User: The target is a MarR family DNA-binding transcriptional regulator.

Target sequence: MTEPTAPPERPAPGEPHPDSARLADELTSVAGLLMRRLRTQSARSLLSPTQRSALSRLDREGPMTTAALARAEHVRPQSMRATLGYLHEQGLVARAPDPEDGRQSVVSVAERGRTVLAEVRAAKRTWLTHALDTQLSPEERALVAEAVTLLGKVVEG

Starting minibinder: PSKAFYKEIESFVLDNDELGLKNFVRDAYKAAGDENDEEVQIALFAYNLMFDDGEPVSLEELLA

Structure prediction before any mutation:
Amino acid sequence: MTEPTAPPERPAPGEPHPDSARLADELTSVAGLLMRRLRTQSARSLLSPTQRSALSRLDREGPMTTAALARAEHVRPQSMRATLGYLHEQGLVARAPDPEDGRQSVVSVAERGRTVLAEVRAAKRTWLTHALDTQLSPEERALVAEAVTLLGKVVEG
Amino acid sequence: PSKAFYKEIESFVLDNDELGLKNFVRDAYKAAGDENDEEVQIALFAYNLMFDDGEPVSLEELLA
Repeated sequence: MTEPTAPPERPAPGEPHPDSARLADELTSVAGLLMRRLRTQSARSLLSPTQRSALSRLDREGPMTTAALARAEHVRPQSMRATLGYLHEQGLVARAPDPEDGRQSVVSVAERGRTVLAEVRAAKRTWLTHALDTQLSPEERALVAEAVTLLGKVVEG
Repeated sequence: PSKAFYKEIESFVLDNDELGLKNFVRDAYKAAGDENDEEVQIALFAYNLMFDDGEPVSLEELLA
């Protein structure tokens, strides 16, 4: 005769475990704080939000016409022309004739533009690397590494 | 969602591209036509987690 004598520690199927609910809340809060700290570690942008978004899209998606970029960025063509004009003046983008329609220009990220974007990304990694090295013991870093692996499973699952 | 979907969100975050991620949410909604679509909700959640410093922005507010 084997009967469970302990209180149930497992909620019914479909109901979140209470420890999981608390962990989800705490993880979300810490992740948000971490992301805000990473965001503030980047070099302060010399670019407006529209200029940054256009530059980043060109880097991610490759060369685009002004019209295509305006559509992708949800702005009027005249607004995008102004944005690209500034980026071009700063040496962050380059223009070339569209091979399909020589009356249009194709805009691409210039070498200096790629460098600006890389510096934003590098600043985040530099801060985080230093923080991990100085704020955590080797044992604590190992725990974080395990946690990262487990969170990868959750994101992919 | 696909790996490409998450990779695109990651790129907005790495580039500090708040406006790009906001427009990505708008595009996801336009494609799905349903505010409850999984990709719409994930993109909106990512925007609020990564870039919002205050009260979470609703989809309605973001689309306005």

Model: All structures and outcomes here are computed predictions, not laboratory measurements.

User: In binder helix 3, Leu49 rests on target Gly32 and Phe51 on target Arg39. True or false: p.Leu49Glu/p.Phe51Trp would boost predicted affinity.

Model: False; predicted affinity drops sharply, and the starting design remains the incumbent. No reliable bound arrangement emerges. Burying a charge at position 49 may be costly, though the changes are not separated.

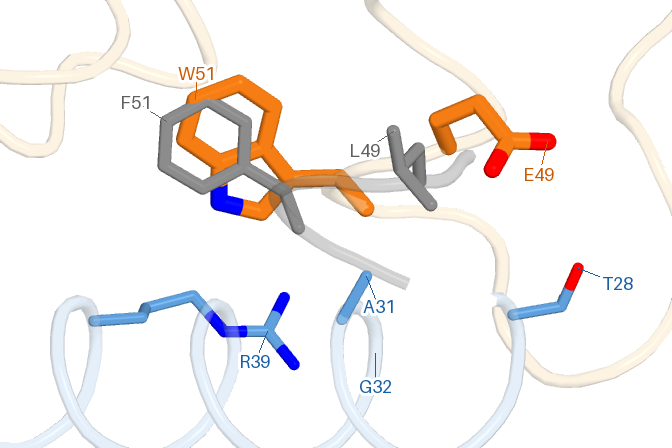
Binder p.Leu49Glu/p.Phe51Trp near target Gly32 and Arg39, with old side chains gray, new ones orange and target residues blue. Each close-up shows one of several predicted models, with close polar atoms joined by dashes; the description keeps to bonds found in a majority of the models.

User: Binder Lys30, in helix 2, grazes target His74, while loop residue Asp52 grazes target Arg36. Should I prioritize p.Lys30Glu/p.Asp52Ser?

Model: Yes; predicted binding rises, and this becomes the incumbent. Glu30 still only brushes target His74 and Ser52 has no lasting contact, so the contacts do not explain the gain.

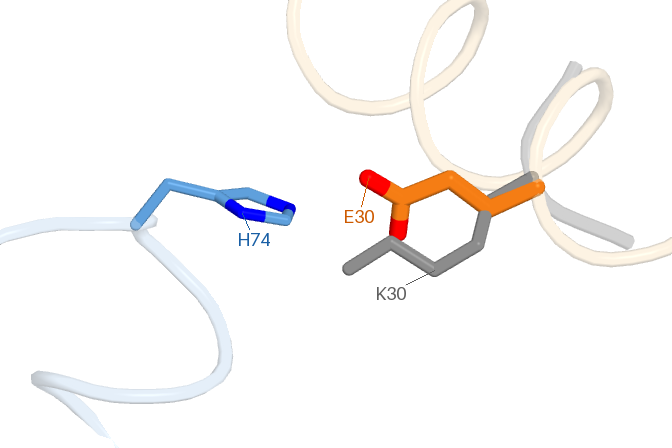
Binder p.Lys30Glu beside target His74.

User: Binder Leu14, in helix 1, skims target Val120, Arg121 and Lys124. Loop residue Asn16 hydrogen-bonds to target Ser42, Lys124 and the Arg39 backbone. Claim: p.Leu14Tyr/p.Asn16Trp and the incumbent bind about equally in the model. True or false?

Model: False; the variant is predicted to bind worse. Tyr14 leans on target Lys124. Trp16 lies against target Leu38, Arg39, Ser42, Val120 and Lys124, with a backbone hydrogen bond to Arg52. The added packing probably cannot repay the loss of asparagine's hydrogen bonds.

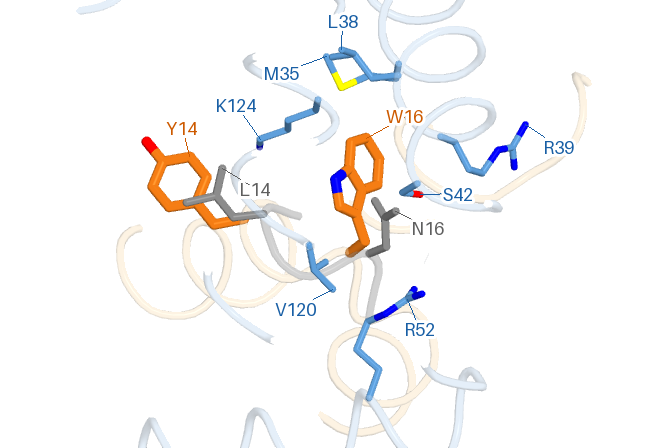
Binder p.Leu14Tyr/p.Asn16Trp among target Arg39, Ser42, Val120 and Lys124.

User: Besides Asn16 with those bonds, the binder has Gly20 and Glu30 in helix 2, lightly touching target Ser53 and His74 respectively. Is predicted binding gained or reduced with p.Asn16Asp/p.Gly20Asn/p.Glu30Leu?

Model: Greatly reduced, with no dependable complex predicted. Aspartate lacks asparagine's side-chain hydrogen-bond donor, and position 20 may have little room; either could contribute.

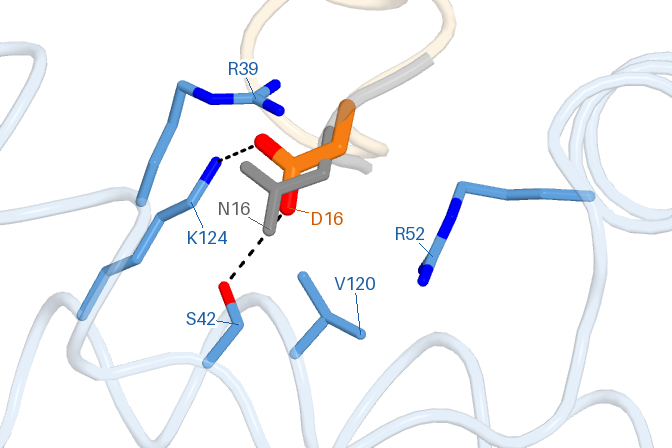
Binder p.Asn16Asp near target Arg39, Ser42 and Lys124.

User: In binder helix 2, Arg26 lies against target His74 and Asp27 hydrogen-bonds to it. What happens to affinity with p.Arg26Leu/p.Asp27Tyr?

Model: Predicted affinity falls steeply. The binder's placement becomes uncertain, plausibly because its hold on that histidine is disrupted.

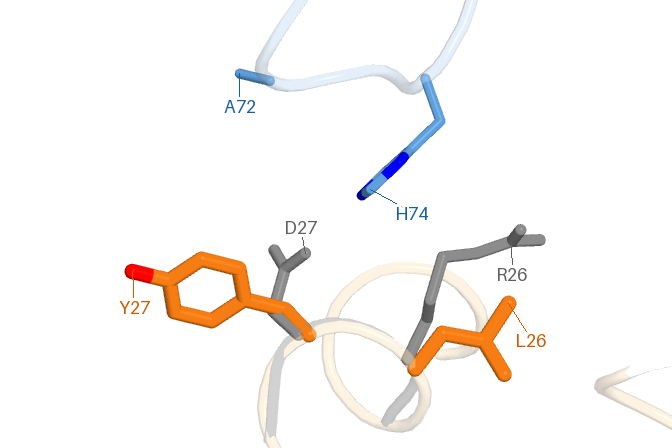
Binder p.Arg26Leu/p.Asp27Tyr, overlaid on the earlier design's pose, beside target Ala72 and His74.

User: Binder loop residue Asp17 hydrogen-bonds to target Ser53, and Glu30 brushes target His74. I'm curious whether p.Asp17Thr/p.Glu30His holds the target more firmly than the incumbent does.

Model: No, less firmly, by prediction. Thr17 touches target Arg52 and Ser53 without the hydrogen bond, His30 makes no stable contact, and binder Arg26 loses its packing against target His74. The missing bond is a likely contributor.

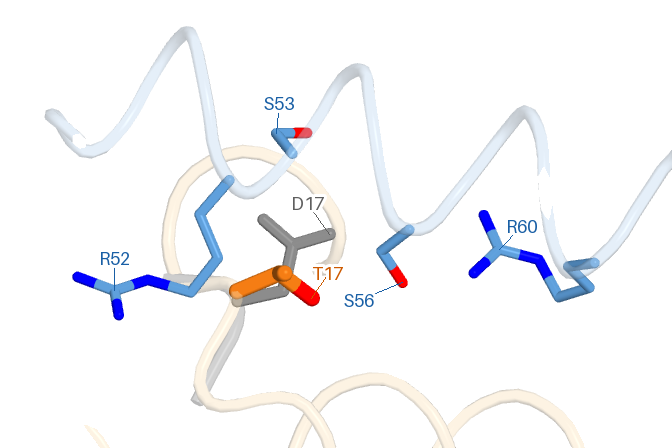
Binder p.Asp17Thr near target Arg52 and Ser53.

User: Binder Asp15, in helix 1, hydrogen-bonds to target Ser56 and forms a salt bridge with target Arg121. Binder Asp17 and Asp27 bond to target Ser53 and His74. True or false: p.Asp15Leu/p.Asp17Asn/p.Asp27Gln would boost predicted affinity.

Model: False; predicted affinity goes far down, leaving no trustworthy pose. Leucine can make neither of Asp15's polar interactions, which makes it a suspect, though no change is isolated.

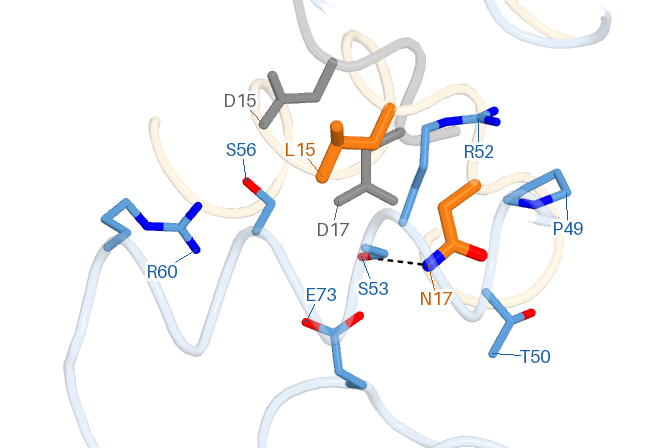
Binder p.Asp15Leu/p.Asp17Asn near target Ser53 and Ser56.

User: Binder Gly20 just reaches target Ser53, and Leu49 sits loosely by target Thr28, Ala31, Gly32 and Met35. Should I prioritize p.Gly20Leu/p.Leu49Met?

Model: No, deprioritize it; expected binding falls heavily, and the model cannot settle on a complex. Methionine keeps position 49 nonpolar, so crowding from leucine in place of tiny glycine seems the likelier cause.

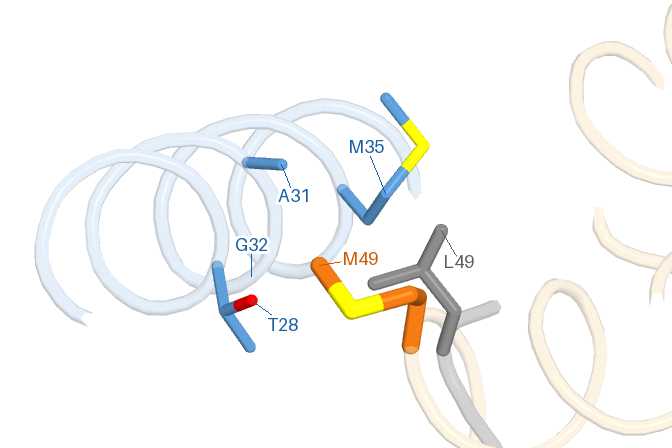
Binder p.Leu49Met facing target Thr28, Ala31, Gly32 and Met35.

User: In binder helix 2, Leu19 rests on target Thr50 and Ser53, while Asn23 meets target His74 and hydrogen-bonds to the Glu73 backbone. Claim: p.Leu19Glu/p.Asn23His roughly matches the incumbent. True or false?

Model: False; it is predicted to bind far worse, with no credible docking. Glutamate may be poorly suited to leucine's packed position, and histidine may not preserve the backbone bond.

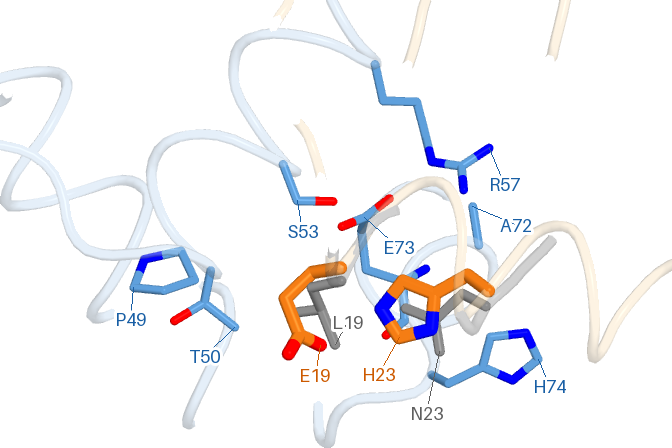
Binder p.Leu19Glu/p.Asn23His near target Thr50, Ser53, Glu73 and His74.

User: Binder Leu14 skims the target helix around Arg121, Leu19 covers target Thr50 and Ser53, and loop residue Asp53 pairs with target Arg39. Is predicted binding gained or reduced with p.Leu14Trp/p.Leu19Gln/p.Asp53Pro?

Model: Reduced by a wide margin, and the predicted pose is unreliable. Another polar replacement for Leu19 suggests that site prefers a hydrophobic residue, but tryptophan's bulk or the removed salt bridge could also matter.

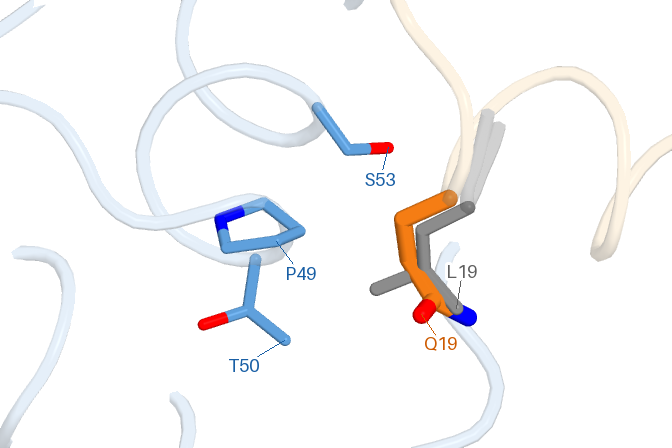
Binder p.Leu19Gln beside target Pro49, Thr50 and Ser53.

User: In binder helix 1, Phe12 lies against target Arg60 and Val13 scarcely reaches target Lys124. What happens to affinity with p.Phe12Gln/p.Val13Phe?

Model: Computed affinity rises, making this the incumbent. Gln12 only grazes target Arg60, but Phe13 nestles against target Met35, Leu38 and Lys124. Filling that largely nonpolar patch probably outweighs binder Asn16 losing its hold on target Arg39.

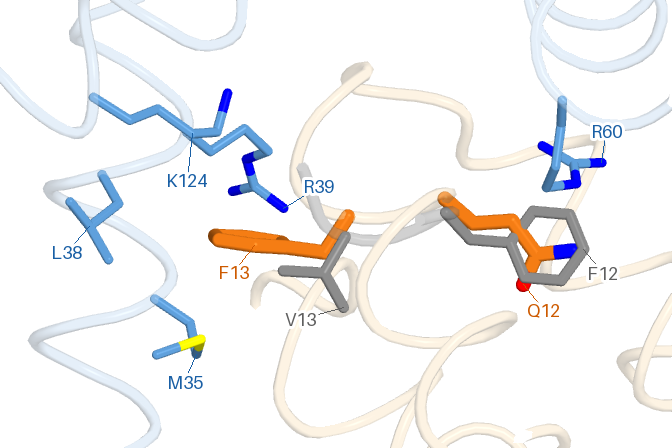
Binder p.Phe12Gln/p.Val13Phe with target Met35, Leu38, Arg60 and Lys124.

User: Binder Asp15 bonds to target Ser56 and Arg121, touches Leu117 and sits near the like-charged Asp59. Binder Glu30 brushes target His74. I'm curious whether p.Asp15Ala/p.Glu30Leu holds the target more firmly.

Model: No, much less firmly in the prediction. Ala15 and Leu30 make only glancing contacts. Binder Asn16 gains a backbone bond to target Arg52 but loses its Ser42 bond and Val120 packing, while binder Leu49 eases off target Gly32. This suggests Asp15 anchors the surrounding interface.

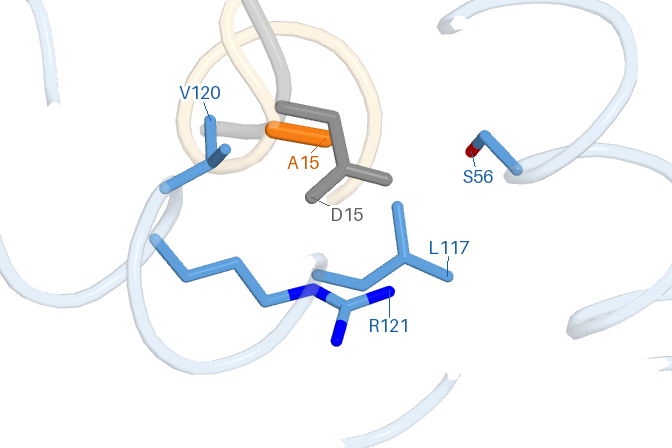
Binder p.Asp15Ala near target Ser56, Leu117 and Arg121.

User: Binder Glu8, in helix 1, forms a salt bridge with target Arg60 close to target Glu61. Binder Asn16 bonds to target Ser42 and Lys124. True or false: p.Glu8Tyr/p.Asn16Trp would boost predicted affinity.

Model: False; predicted affinity plunges, and no convincing complex forms. Tryptophan at 16 again accompanies a loss, suggesting that the site needs a small polar side chain.

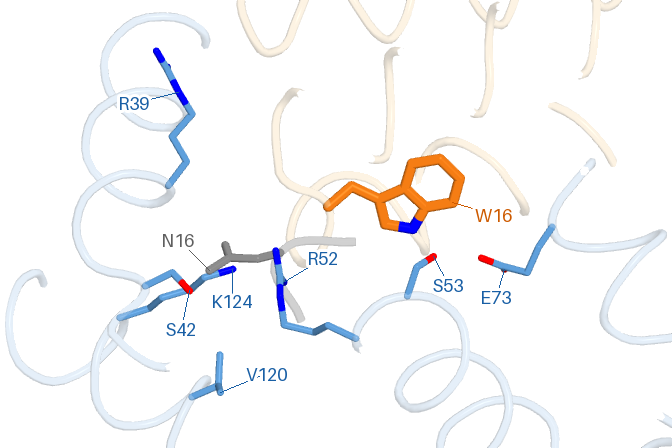
Binder p.Asn16Trp among target Ser42, Arg52, Val120 and Lys124.

User: In binder helix 3, Phe45 contacts target Thr28, and Leu49 contacts target Gly32 and Met35. Binder Asp53 pairs with target Arg39. Should I prioritize p.Phe45Met/p.Leu49Ile/p.Asp53Leu?

Model: No; modelled binding falls. Met45 has no consistent partner, Ile49 retains only target Met35, and Leu53 skims target Arg36 and Arg39. Thinner packing and the lost salt bridge could both contribute.

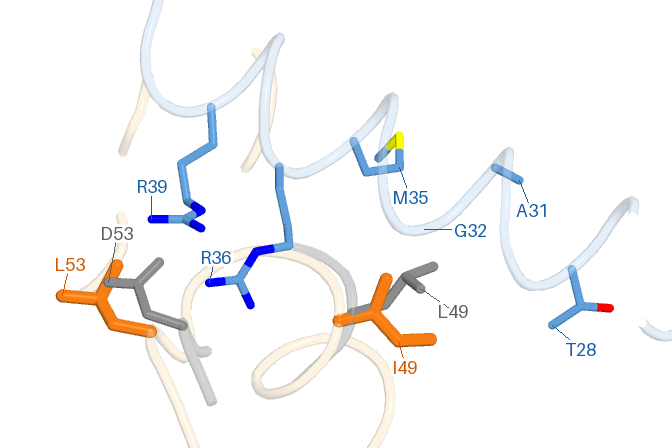
Binder p.Leu49Ile/p.Asp53Leu near target Gly32, Met35 and Arg39.

User: Binder Lys3, in helix 1, has no regular target contact, and Phe51 rests on target Arg39. Claim: p.Lys3Arg/p.Phe51Glu and the incumbent are predicted to bind about equally. True or false?

Model: True, about equally in the model, so the incumbent stays. Arg3 grazes target Glu156, and Glu51 makes a backbone hydrogen bond to target Arg39, perhaps offsetting the lost aromatic packing.

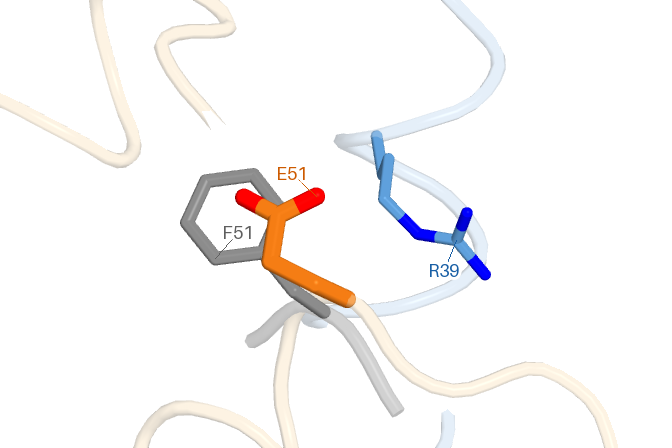
Binder p.Phe51Glu beside target Arg39.

User: Binder Glu8 pairs with target Arg60 near Glu61, binder Asp17 bonds to target Ser53, and binder Phe51 leans on target Arg39. Is predicted binding gained or reduced with p.Glu8Tyr/p.Asp17Asn/p.Phe51Trp?

Model: Gained, by prediction, and this becomes the incumbent. Tyr8 lies against target Arg60, Asn17 keeps the bond to target Ser53, and Trp51 covers target Arg39. Less repulsion from target Glu61 and broader aromatic packing may help. Each change appears earlier in a much poorer variant, which hints that its companions were responsible there.

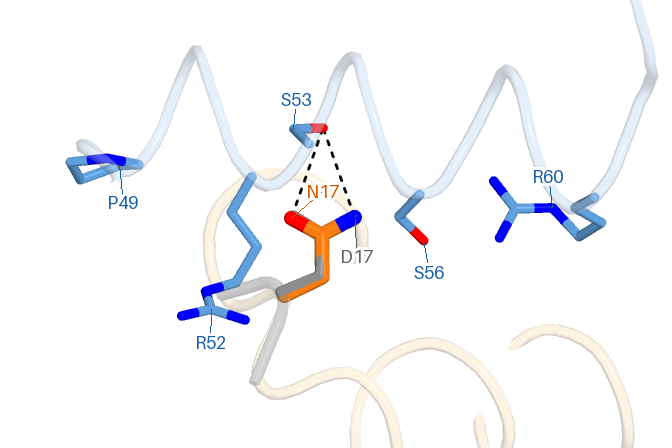
Binder p.Asp17Asn near target Arg52, Ser53 and Ser56.

User: Binder Phe13 fits against target Met35, Leu38, Arg39 and Lys124, and binder Arg26 against target His74. What happens to affinity with p.Phe13Tyr/p.Arg26Ala?

Model: Predicted affinity falls. Tyr13 hydrogen-bonds to the target's Met35 backbone but no longer presses against its Leu38 or Arg39, and Ala26 loses contact. New hydrogen bonds from binder Ser11, Leu14 and Leu49 apparently cannot replace that packing.

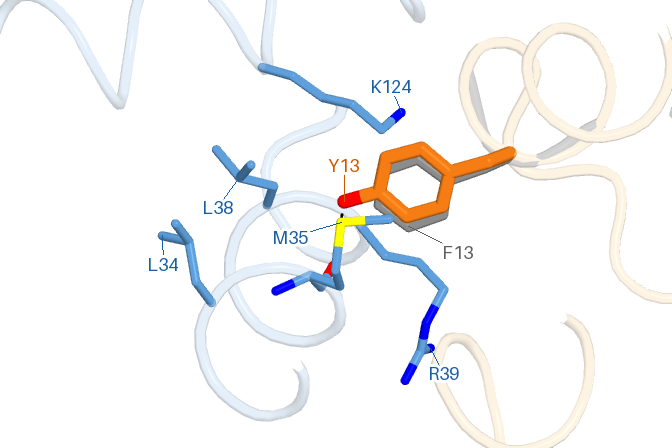
Binder p.Phe13Tyr among target Met35, Leu38, Arg39 and Lys124.

User: Binder Phe13 fills that same patch, and Asp15 bonds to target Ser56 and Arg121. I'm curious whether p.Phe13Tyr/p.Asp15Pro holds the target more firmly.

Model: No, far less firmly according to the model, which finds no secure placement. Proline removes Asp15's polar interactions and may distort helix 1, adding to any cost from tyrosine.

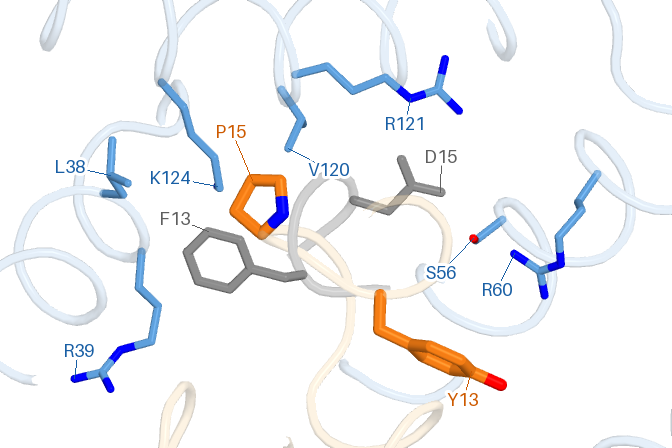
Binder p.Phe13Tyr/p.Asp15Pro, overlaid on the earlier design's pose, near target Leu38, Ser56 and Arg121.

User: Which design ranks highest, and what does this target want?

Model: The top design carries p.Glu8Tyr/p.Phe12Gln/p.Val13Phe/p.Asp17Asn/p.Lys30Glu/p.Phe51Trp/p.Asp52Ser. It ranks far above the start, with a confidently predicted interface.

Its sequence: PSKAFYKYIESQFLDNNELGLKNFVRDAYEAAGDENDEEVQIALFAYNLMWSDGEPVSLEELLA

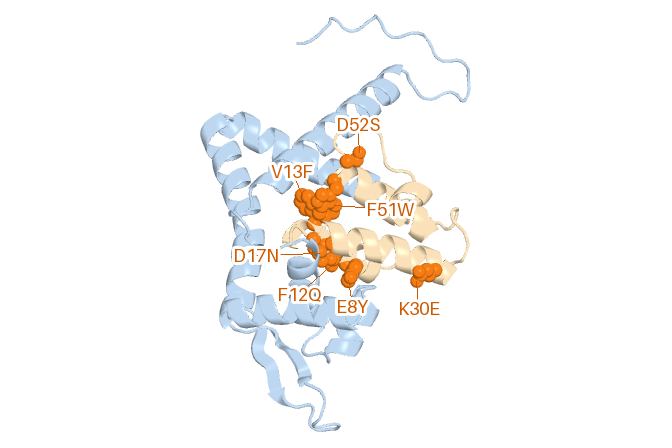
The whole final complex, with the target pale blue, the binder pale orange and side chains that differ from the start as orange spheres.

The predictions favor a compact polar center on the binder: Asp15 for target Ser56 and Arg121, Asn16 for target Ser42 and Lys124, and asparagine or aspartate at 17 for target Ser53.

Around it they favor hydrophobic packing, with Phe13 on target Met35 and Leu38, Leu19 on target Pro49, Thr50 and Ser53, and Leu49 on target Ala31, Gly32 and Met35. Binder Asn23, Arg26 and Asp27 hold target His74. Binder Tyr8 covers target Arg60, while binder Trp51 and Asp53 engage target Arg39, though position 51 appears tolerant.

Since the changes come in groups, the warnings are inferences: the predictions disfavor replacing Asp15, adding bulk at 16 or 20, making 19 or 49 polar, and stripping away the contacts to target His74.